# Refining a nanobody against a Pseudoalteromonas DUF7659 protein

The target is a DUF7659 family protein from Pseudoalteromonas, possibly a single domain of it, and the binder is a 125-residue nanobody. All structures here are models, so every effect on binding is a prediction rather than a measurement.

Target sequence: MSLQNYLNTPMGILYSEMGAFFSFSSEQFNKKKVENTIYVSLGAGLLVPKCNVKSFIEEFDKIKDAAIKQDIEDNGIDAIILRELSNYECFYTGEIEDCVEALKCYSITETQIYTVFNFHRE

Starting nanobody: QVQLVESGGGSVQAGGSLRLSCAASGYTRSIMIMGWFRQAPGKEREGVAALMTVFGKGYYADSVKGRFTVSLDNAKNTVYLQMNSLKPEDTALYYCAAYKRFFIYDEDYDDSGYWGQGTQVTVSA

Computed backbone of the complex, before any changes:
Amino acid sequence: MSLQNYLNTPMGILYSEMGAFFSFSSEQFNKKKVENTIYVSLGAGLLVPKCNVKSFIEEFDKIKDAAIKQDIEDNGIDAIILRELSNYECFYTGEIEDCVEALKCYSITETQIYTVFNFHRE
Amino acid sequence: QVQLVESGGGSVQAGGSLRLSCAASGYTRSIMIMGWFRQAPGKEREGVAALMTVFGKGYYADSVKGRFTVSLDNAKNTVYLQMNSLKPEDTALYYCAAYKRFFIYDEDYDDSGYWGQGTQVTVSA
């Protein structure tokens, strides 16, 4: 089970509710724009109505935090650590740095990661 | 700071395929959007494809839709552009870009993108 499973539906809803869309041309923009709306670019063609930019960023952060919380509740810390150790091929390389970086947002410590790593490598 | 390194460019005949890679390193946690741009000689740089890093759905310019696929490998911090059914019009220098989210207390909507050096794609008739 990956963090993405907890993000897909809420992010789709956020995108739709905030009027966000991607556009790479005037033609695409004109098809998707709402009349009398000022848009702000967040990069790579992502447009958000100016009045929604703060809400979009705030809700994005909340959705990510809620997904992390749910992942921990459903799977448990040790299972998440093992998942990410495998995901970053740490058992093959012998290095956990990528896993440590990836799990900072979970508030999972390097010591916790080393404990799981050492238990499963021998 | 984020560093982006593109690879996978080359020469191919029309109808062929190429896969571009963009490896991201450094402080990648703040990246919200990654995308591919291209610039042909004498033309302005144009957007090709992009995705949000936490959503995974790809978005495309009309000229490449159905032929190109953008994807993200989180384990390797690498964005890909799979280019199929290539046409001479696709000949360009292809750039990877990464964009951070705005901080809420910063009302400046300035977009501080990080860019790679580019990789050349040449499609012969």

Numbering runs sequentially along each chain, without an antibody scheme. The starting design sits against a largely hydrophobic surface. Its CDR1 covers target L42, G43 and L46, while CDR2 meets target M11, Y15, F22, F24, F56 and F60. CDR3 reaches target L42 through A44, V53 and I57, and its R101 forms a salt bridge with target D61. The framework adds contacts with target F24, Q28 and A44.

Each step makes substitutions in the current lead, initially this design, and is judged against it.

## Step 1: Position 55

The substitution is F to L at position 55 in CDR2, where phenylalanine rests on target M11 and hydrogen-bonds through its backbone to target Q4.

Predicted binding is improved, and this becomes the current lead. L55 touches target M11 and Y15, its backbone bond moves to target N8, and binder R29 gains a salt bridge with target E84. Leucine may fit this helical surface more easily than a rigid ring, although binder M52 loses contacts.

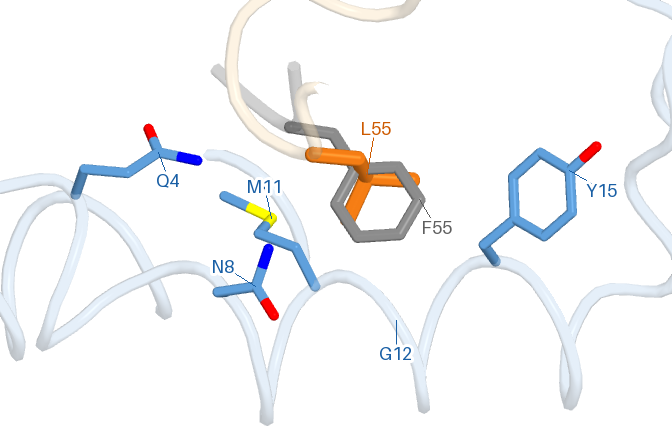
F to L at position 55 near target N8, M11 and Y15, with the old side chain gray, the new one orange and target residues blue. Dashes in these pictures mark polar contacts in a single prediction; the text counts only contacts that most of the models share.

## Step 2: Positions 29, 50, 51 and 53

The substitutions are R to Q at position 29, A to S at 50, L to I at 51 and T to N at 53. R29 bonds with target E84 and Y88, and A50 lies against target F22 and F24. L51 and T53 only graze the target.

Predicted affinity falls, so the lead stands. Q29 trades the salt bridge for a hydrogen bond to the backbone of target E101, and S50 exchanges target F22 for A44. Lost charge or added polarity beside the aromatic rings could be responsible.

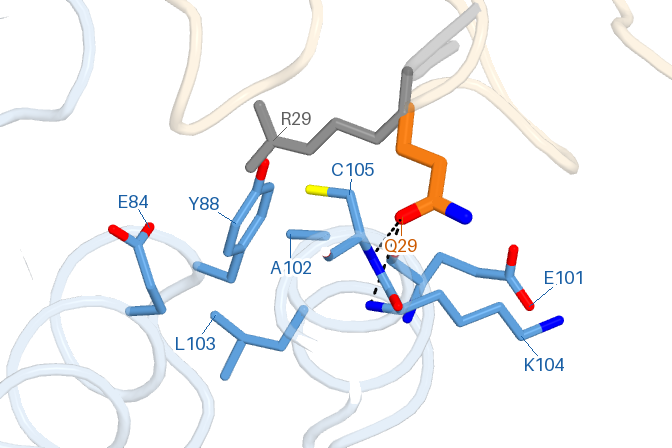
R to Q at position 29 near target E84, Y88, E101 and A102.

## Step 3: Positions 33 and 50

This step pairs I to V at position 33 in CDR1 with A to T at 50 in CDR2. I33 nestles among target F22, L42, G43 and L46, and A50 also meets F22.

The pair is computed to be strongly unfavorable and is dropped. No reliable pose emerges. Valine may underfill the site, or threonine may crowd it.

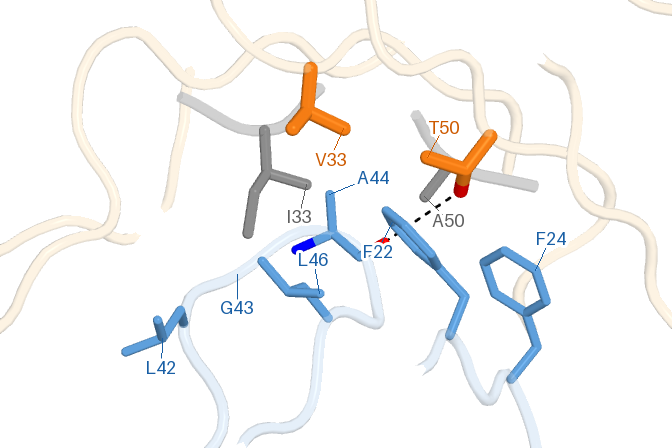
I to V at position 33 and A to T at 50, near target F22, F24, L42 and L46.

## Step 4: Positions 29 and 101

The substitutions are R to K at position 29 and R to K at 101. These arginines form salt bridges with target E84 and D61, respectively.

Predicted binding is essentially unchanged, and the lead stays. K29 retains contact with target Y88, while K101 just brushes target D61. Both bridges disappear, suggesting that neither is essential, at least while the positive charges remain.

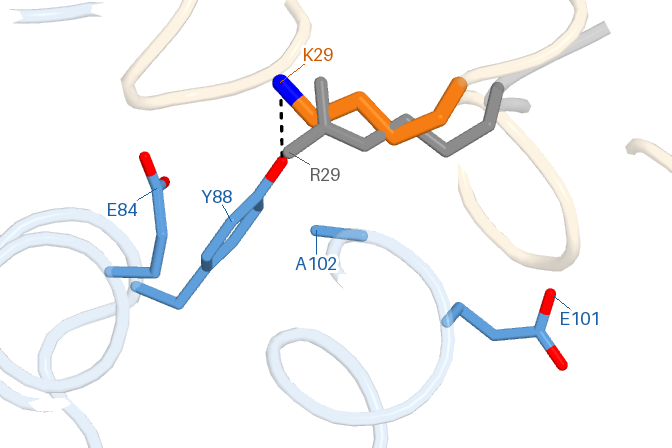
R to K at position 29 near target E84 and Y88.

## Step 5: Position 35

Next comes G to R at position 35 in CDR1. The glycine has no consistent contact with the target.

This is predicted to destabilize the complex greatly and is discarded. R35 hydrogen-bonds to the backbone of target A44, but binder F37 loses that residue and binder I33 loses target G43. The long side chain probably takes space that the target loop needs.

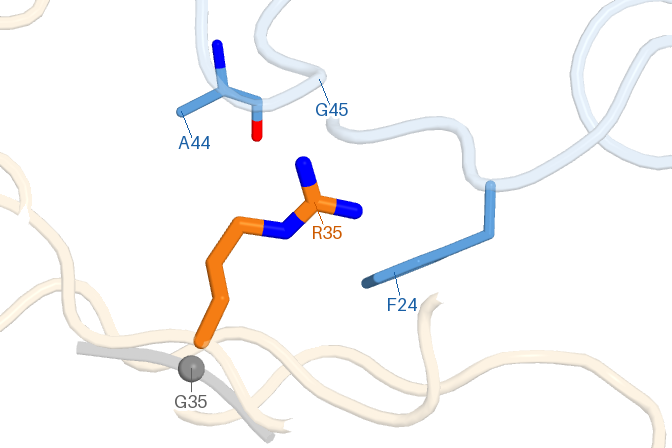
G to R at position 35 near target F24, A44 and G45, with the old binder laid onto the new pose.

## Step 6: Position 33

Here the substitution is I to R at position 33, replacing the side chain that lies among target F22, L42, G43 and L46.

Predicted affinity falls sharply, leaving the lead in place. R33 makes only a hydrogen bond to the backbone of target L42. That seems poor compensation for losing hydrophobic packing and bringing a charge into a nonpolar site.

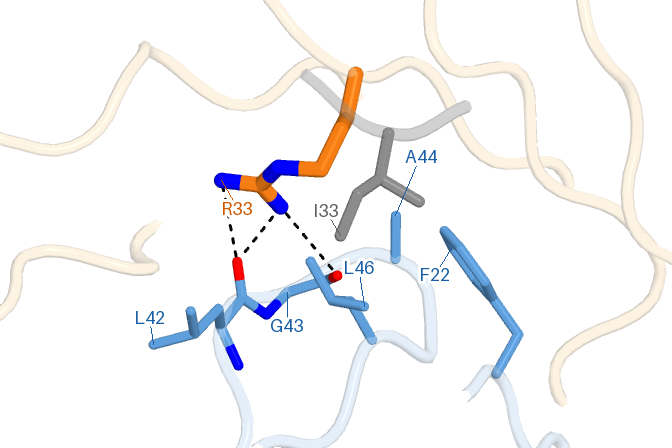
I to R at position 33 near target F22, L42, G43 and L46.

## Step 7: Positions 33 and 51

The substitutions are I to S at position 33 and L to V at 51. I33 occupies the hydrophobic site beside target F22, a residue that L51 only skims.

Predicted binding is greatly reduced, and neither is kept. The model finds no convincing pose. Small, polar serine is the likelier cause, given how much isoleucine touches, though it is not tested alone.

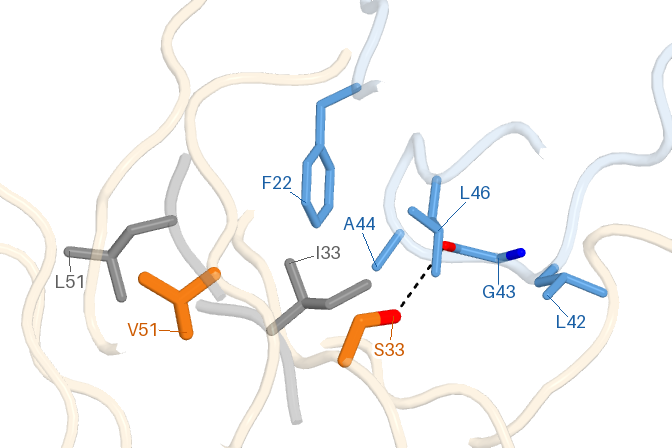
I to S at position 33 and L to V at 51, near target F22, L42 and L46.

## Step 8: Position 35

This step tries G to F at position 35, where glycine makes no lasting target contact.

The substitution is computed to be highly unfavorable and is set aside, with no dependable pose. Charged and aromatic replacements now give similar results, which points to bulk as the problem. Glycine may matter for the room it leaves.

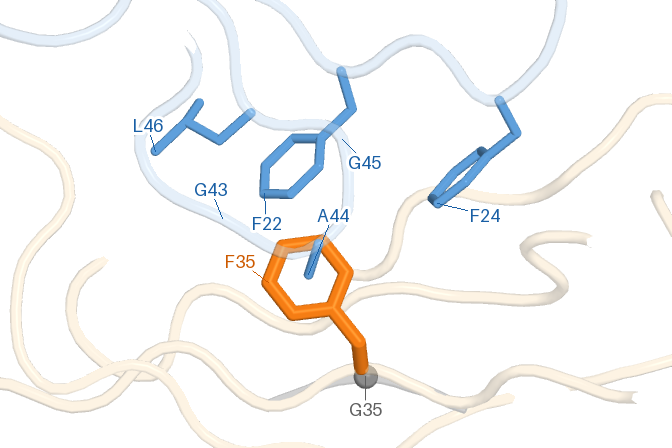
G to F at position 35 near target F24, A44 and G45, with the variant laid onto the earlier design's pose.

## Step 9: Positions 30 and 104

The substitutions are S to N at position 30 in CDR1 and I to V at 104 in CDR3. S30 has no regular target partner, while I104 leans on target V53 and I57.

Predicted affinity rises, and both enter the current lead. N30 also lacks a partner, V104 meets target I57 and E58, and binder F102 gains target I57. Binder R29 loses its bridge to target E84. The shorter valine may let CDR3 settle better, but its effect is not isolated.

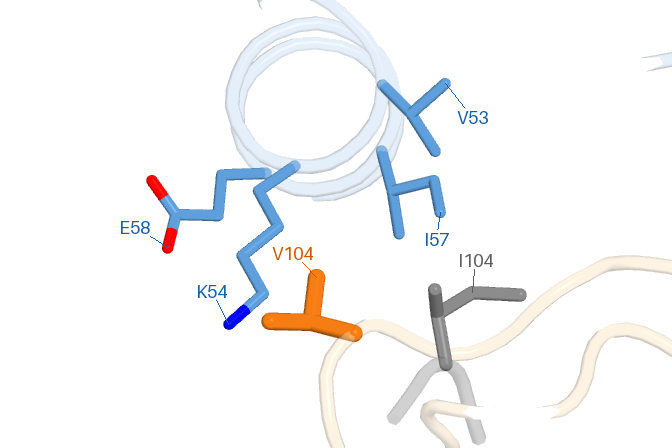
I to V at position 104 near target V53, I57 and E58.

## Step 10: Positions 33, 54, 59 and 99

This step combines I to T at position 33, V to P at 54, Y to T at 59 and Y to Q at 99. I33 sits in its hydrophobic site, and V54 touches target Q4, M11 and F60. Y59 covers target Y15, F22 and F24, and Y99 covers target G43 and A44.

The set is predicted to destabilize the complex severely, so the lead stands. The pose shifts: P54 adds target L7, but T33 loses target L42 and G43, T59 loses target Y15, and Q99 loses target A44. Replacing large side chains with smaller polar ones plausibly weakens the packing.

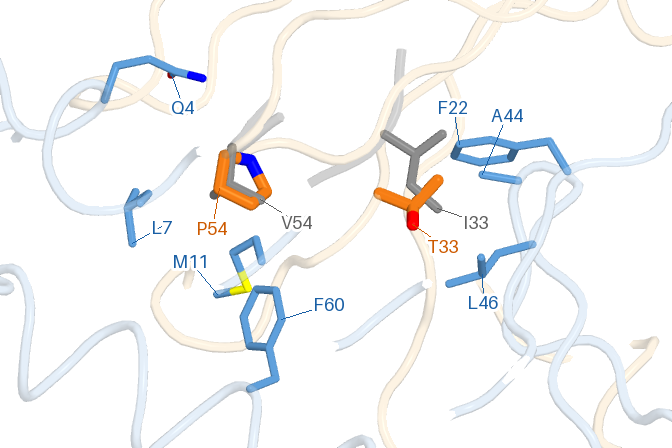
V to P at position 54 and I to T at 33, near target L7, M11, F22, L46 and F60.

## Step 11: Positions 33, 54, 103 and 108

The substitutions are I to L at position 33, V to I at 54, F to D at 103 and D to F at 108. I33 and V54 touch the target around F22 and F60, respectively. In CDR3, F103 grazes target I57 and D108 has no stable contact.

Predicted binding is improved, and all four join the current lead. In a shifted pose, L33 adds target A44 to isoleucine's partners, and I54 meets target L7, F60 and K64. D103 remains peripheral, while F108 reaches target F29 and L47 and bonds through its backbone to target S41. Broader hydrophobic coverage may explain the gain, though no single substitution can be credited.

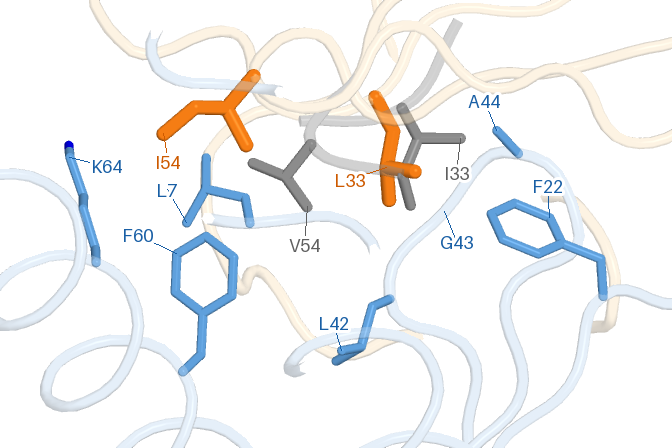
I to L at position 33 and V to I at 54, near target L7, F22, A44, F60 and K64.

## Step 12: Positions 29 and 99

Here R to T at position 29 accompanies Y to L at 99. R29 now forms a salt bridge with target E101, and Y99 lies over target G43 and A44.

Predicted affinity drops steeply, and both are discarded. No trustworthy pose is available to explain why. Step 10 also removes Y99, hinting that its flat ring suits this loop, but neither step isolates it.

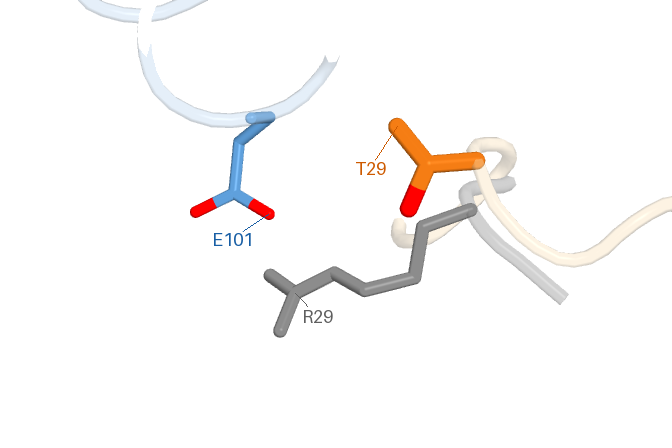
R to T at position 29 near target E101, with the variant laid onto the earlier design's pose.

## Step 13: Positions 55 and 108

The substitutions are L to N at position 55 and F to V at 108. L55 touches target L7 and M11, and F108 touches target F29, S41 and L47.

The pair is computed to be roughly neutral, and the lead is retained. N55 keeps target L7 and hydrogen-bonds to target N8, while V108 loses steady contact. Either the effects offset each other or the F108 contacts contribute little.

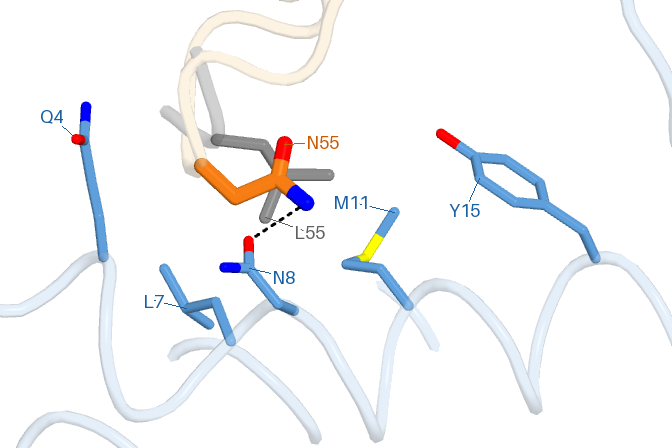
L to N at position 55 near target L7, N8 and M11.

## Step 14: Positions 33 and 101

This step makes L to I at position 33 and R to F at 101. L33 spans target F22, L42 through A44 and L46, and R101 pairs with target D61.

Predicted binding is reduced, so neither is carried forward. I33 keeps only target G43 and L46. F101 gives up the salt bridge for target L42, L46 and F60, while binder F102 loses target L42 and F56. The added ring may displace existing packing.

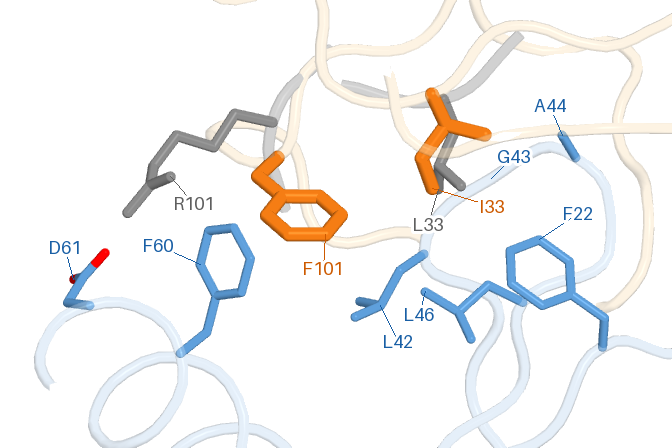
L to I at position 33 and R to F at 101, near target L42, L46, F60 and D61.

## Step 15: Position 107

The substitution is E to Y at position 107 in CDR3, where glutamate lightly touches target S41.

Predicted affinity holds about level, and the lead stays. Y107 reaches target F29 and L47, which binder F108 already contacts in the lead. Another ring there may be redundant.

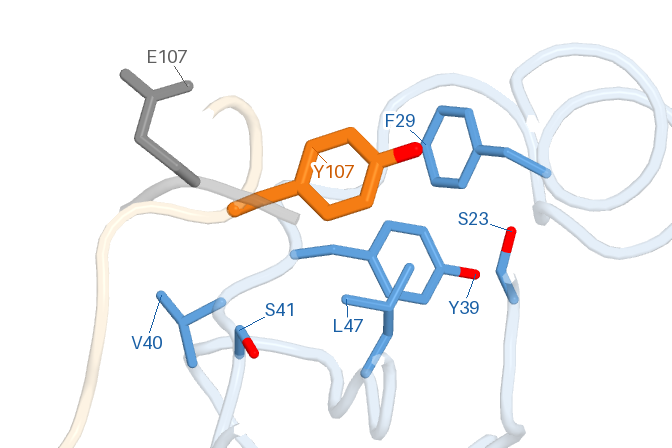
E to Y at position 107 near target F29, S41 and L47.

## Step 16: Positions 50 and 103

The substitutions are A to V at position 50 and D to G at 103. A50 fits against target F22, F24 and A44, while D103 skirts target S41 and L42.

The pair is predicted to destabilize the complex and is not kept. V50 has the same partners as alanine, and G103 gains a backbone hydrogen bond with target L42, but binder L33 loses target L42, G43 and L46. Valine may wedge the surfaces apart, or glycine may reshape CDR3.

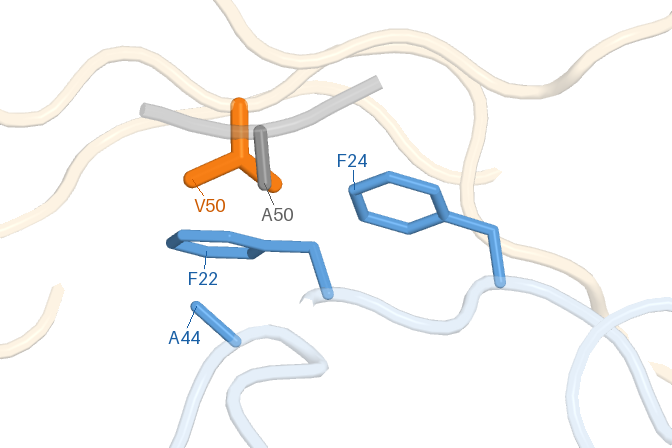
A to V at position 50 near target F22, F24 and A44.

## What this target wants from a binder

The best design is the lead from step 11, with predicted binding far better than at the start and a confidently modeled interface. It carries N30, L33, I54, L55, D103, V104 and F108.

Final nanobody: QVQLVESGGGSVQAGGSLRLSCAASGYTRNIMLMGWFRQAPGKEREGVAALMTILGKGYYADSVKGRFTVSLDNAKNTVYLQMNSLKPEDTALYYCAAYKRFDVYDEFYDDSGYWGQGTQVTVSA

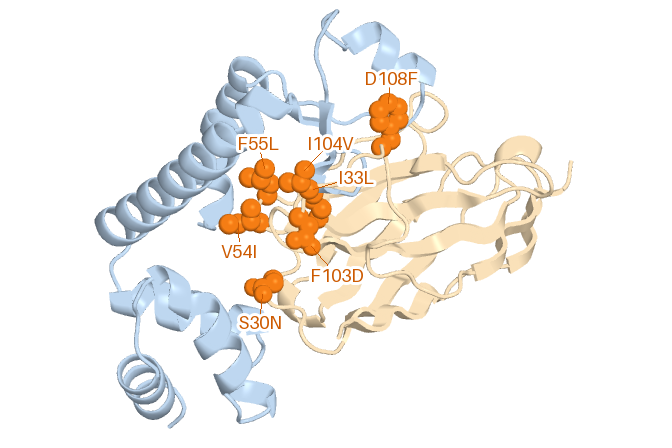
The whole final complex, with the target pale blue, the binder pale orange and side chains that differ from the start as orange spheres.

The predictions favor close hydrophobic packing around target F22, F24 and the L42 to L46 segment. Binder position 33 suits leucine or isoleucine, and 35 suits glycine. Alanine at 50 and tyrosines at 59 and 99 appear worth keeping, although none is replaced alone.

Binder I54, L55 and F102 extend the nonpolar contact over the target's helices, including L7, M11, F56 and F60. Leucine is favored over phenylalanine at 55, where asparagine also seems tolerated. Binder Y105 lies along target S41 to G43. At binder positions 29 and 101, either arginine or lysine is tolerated in the earlier pose, while aromatic rings at 107 and 108 show no clear benefit of their own.

The predictions argue against bulk at 35 and arginine at 33 and, less directly, against smaller side chains at 33 or larger ones at 50. A new hydrogen bond is unlikely to repay disrupted packing at the center of this interface.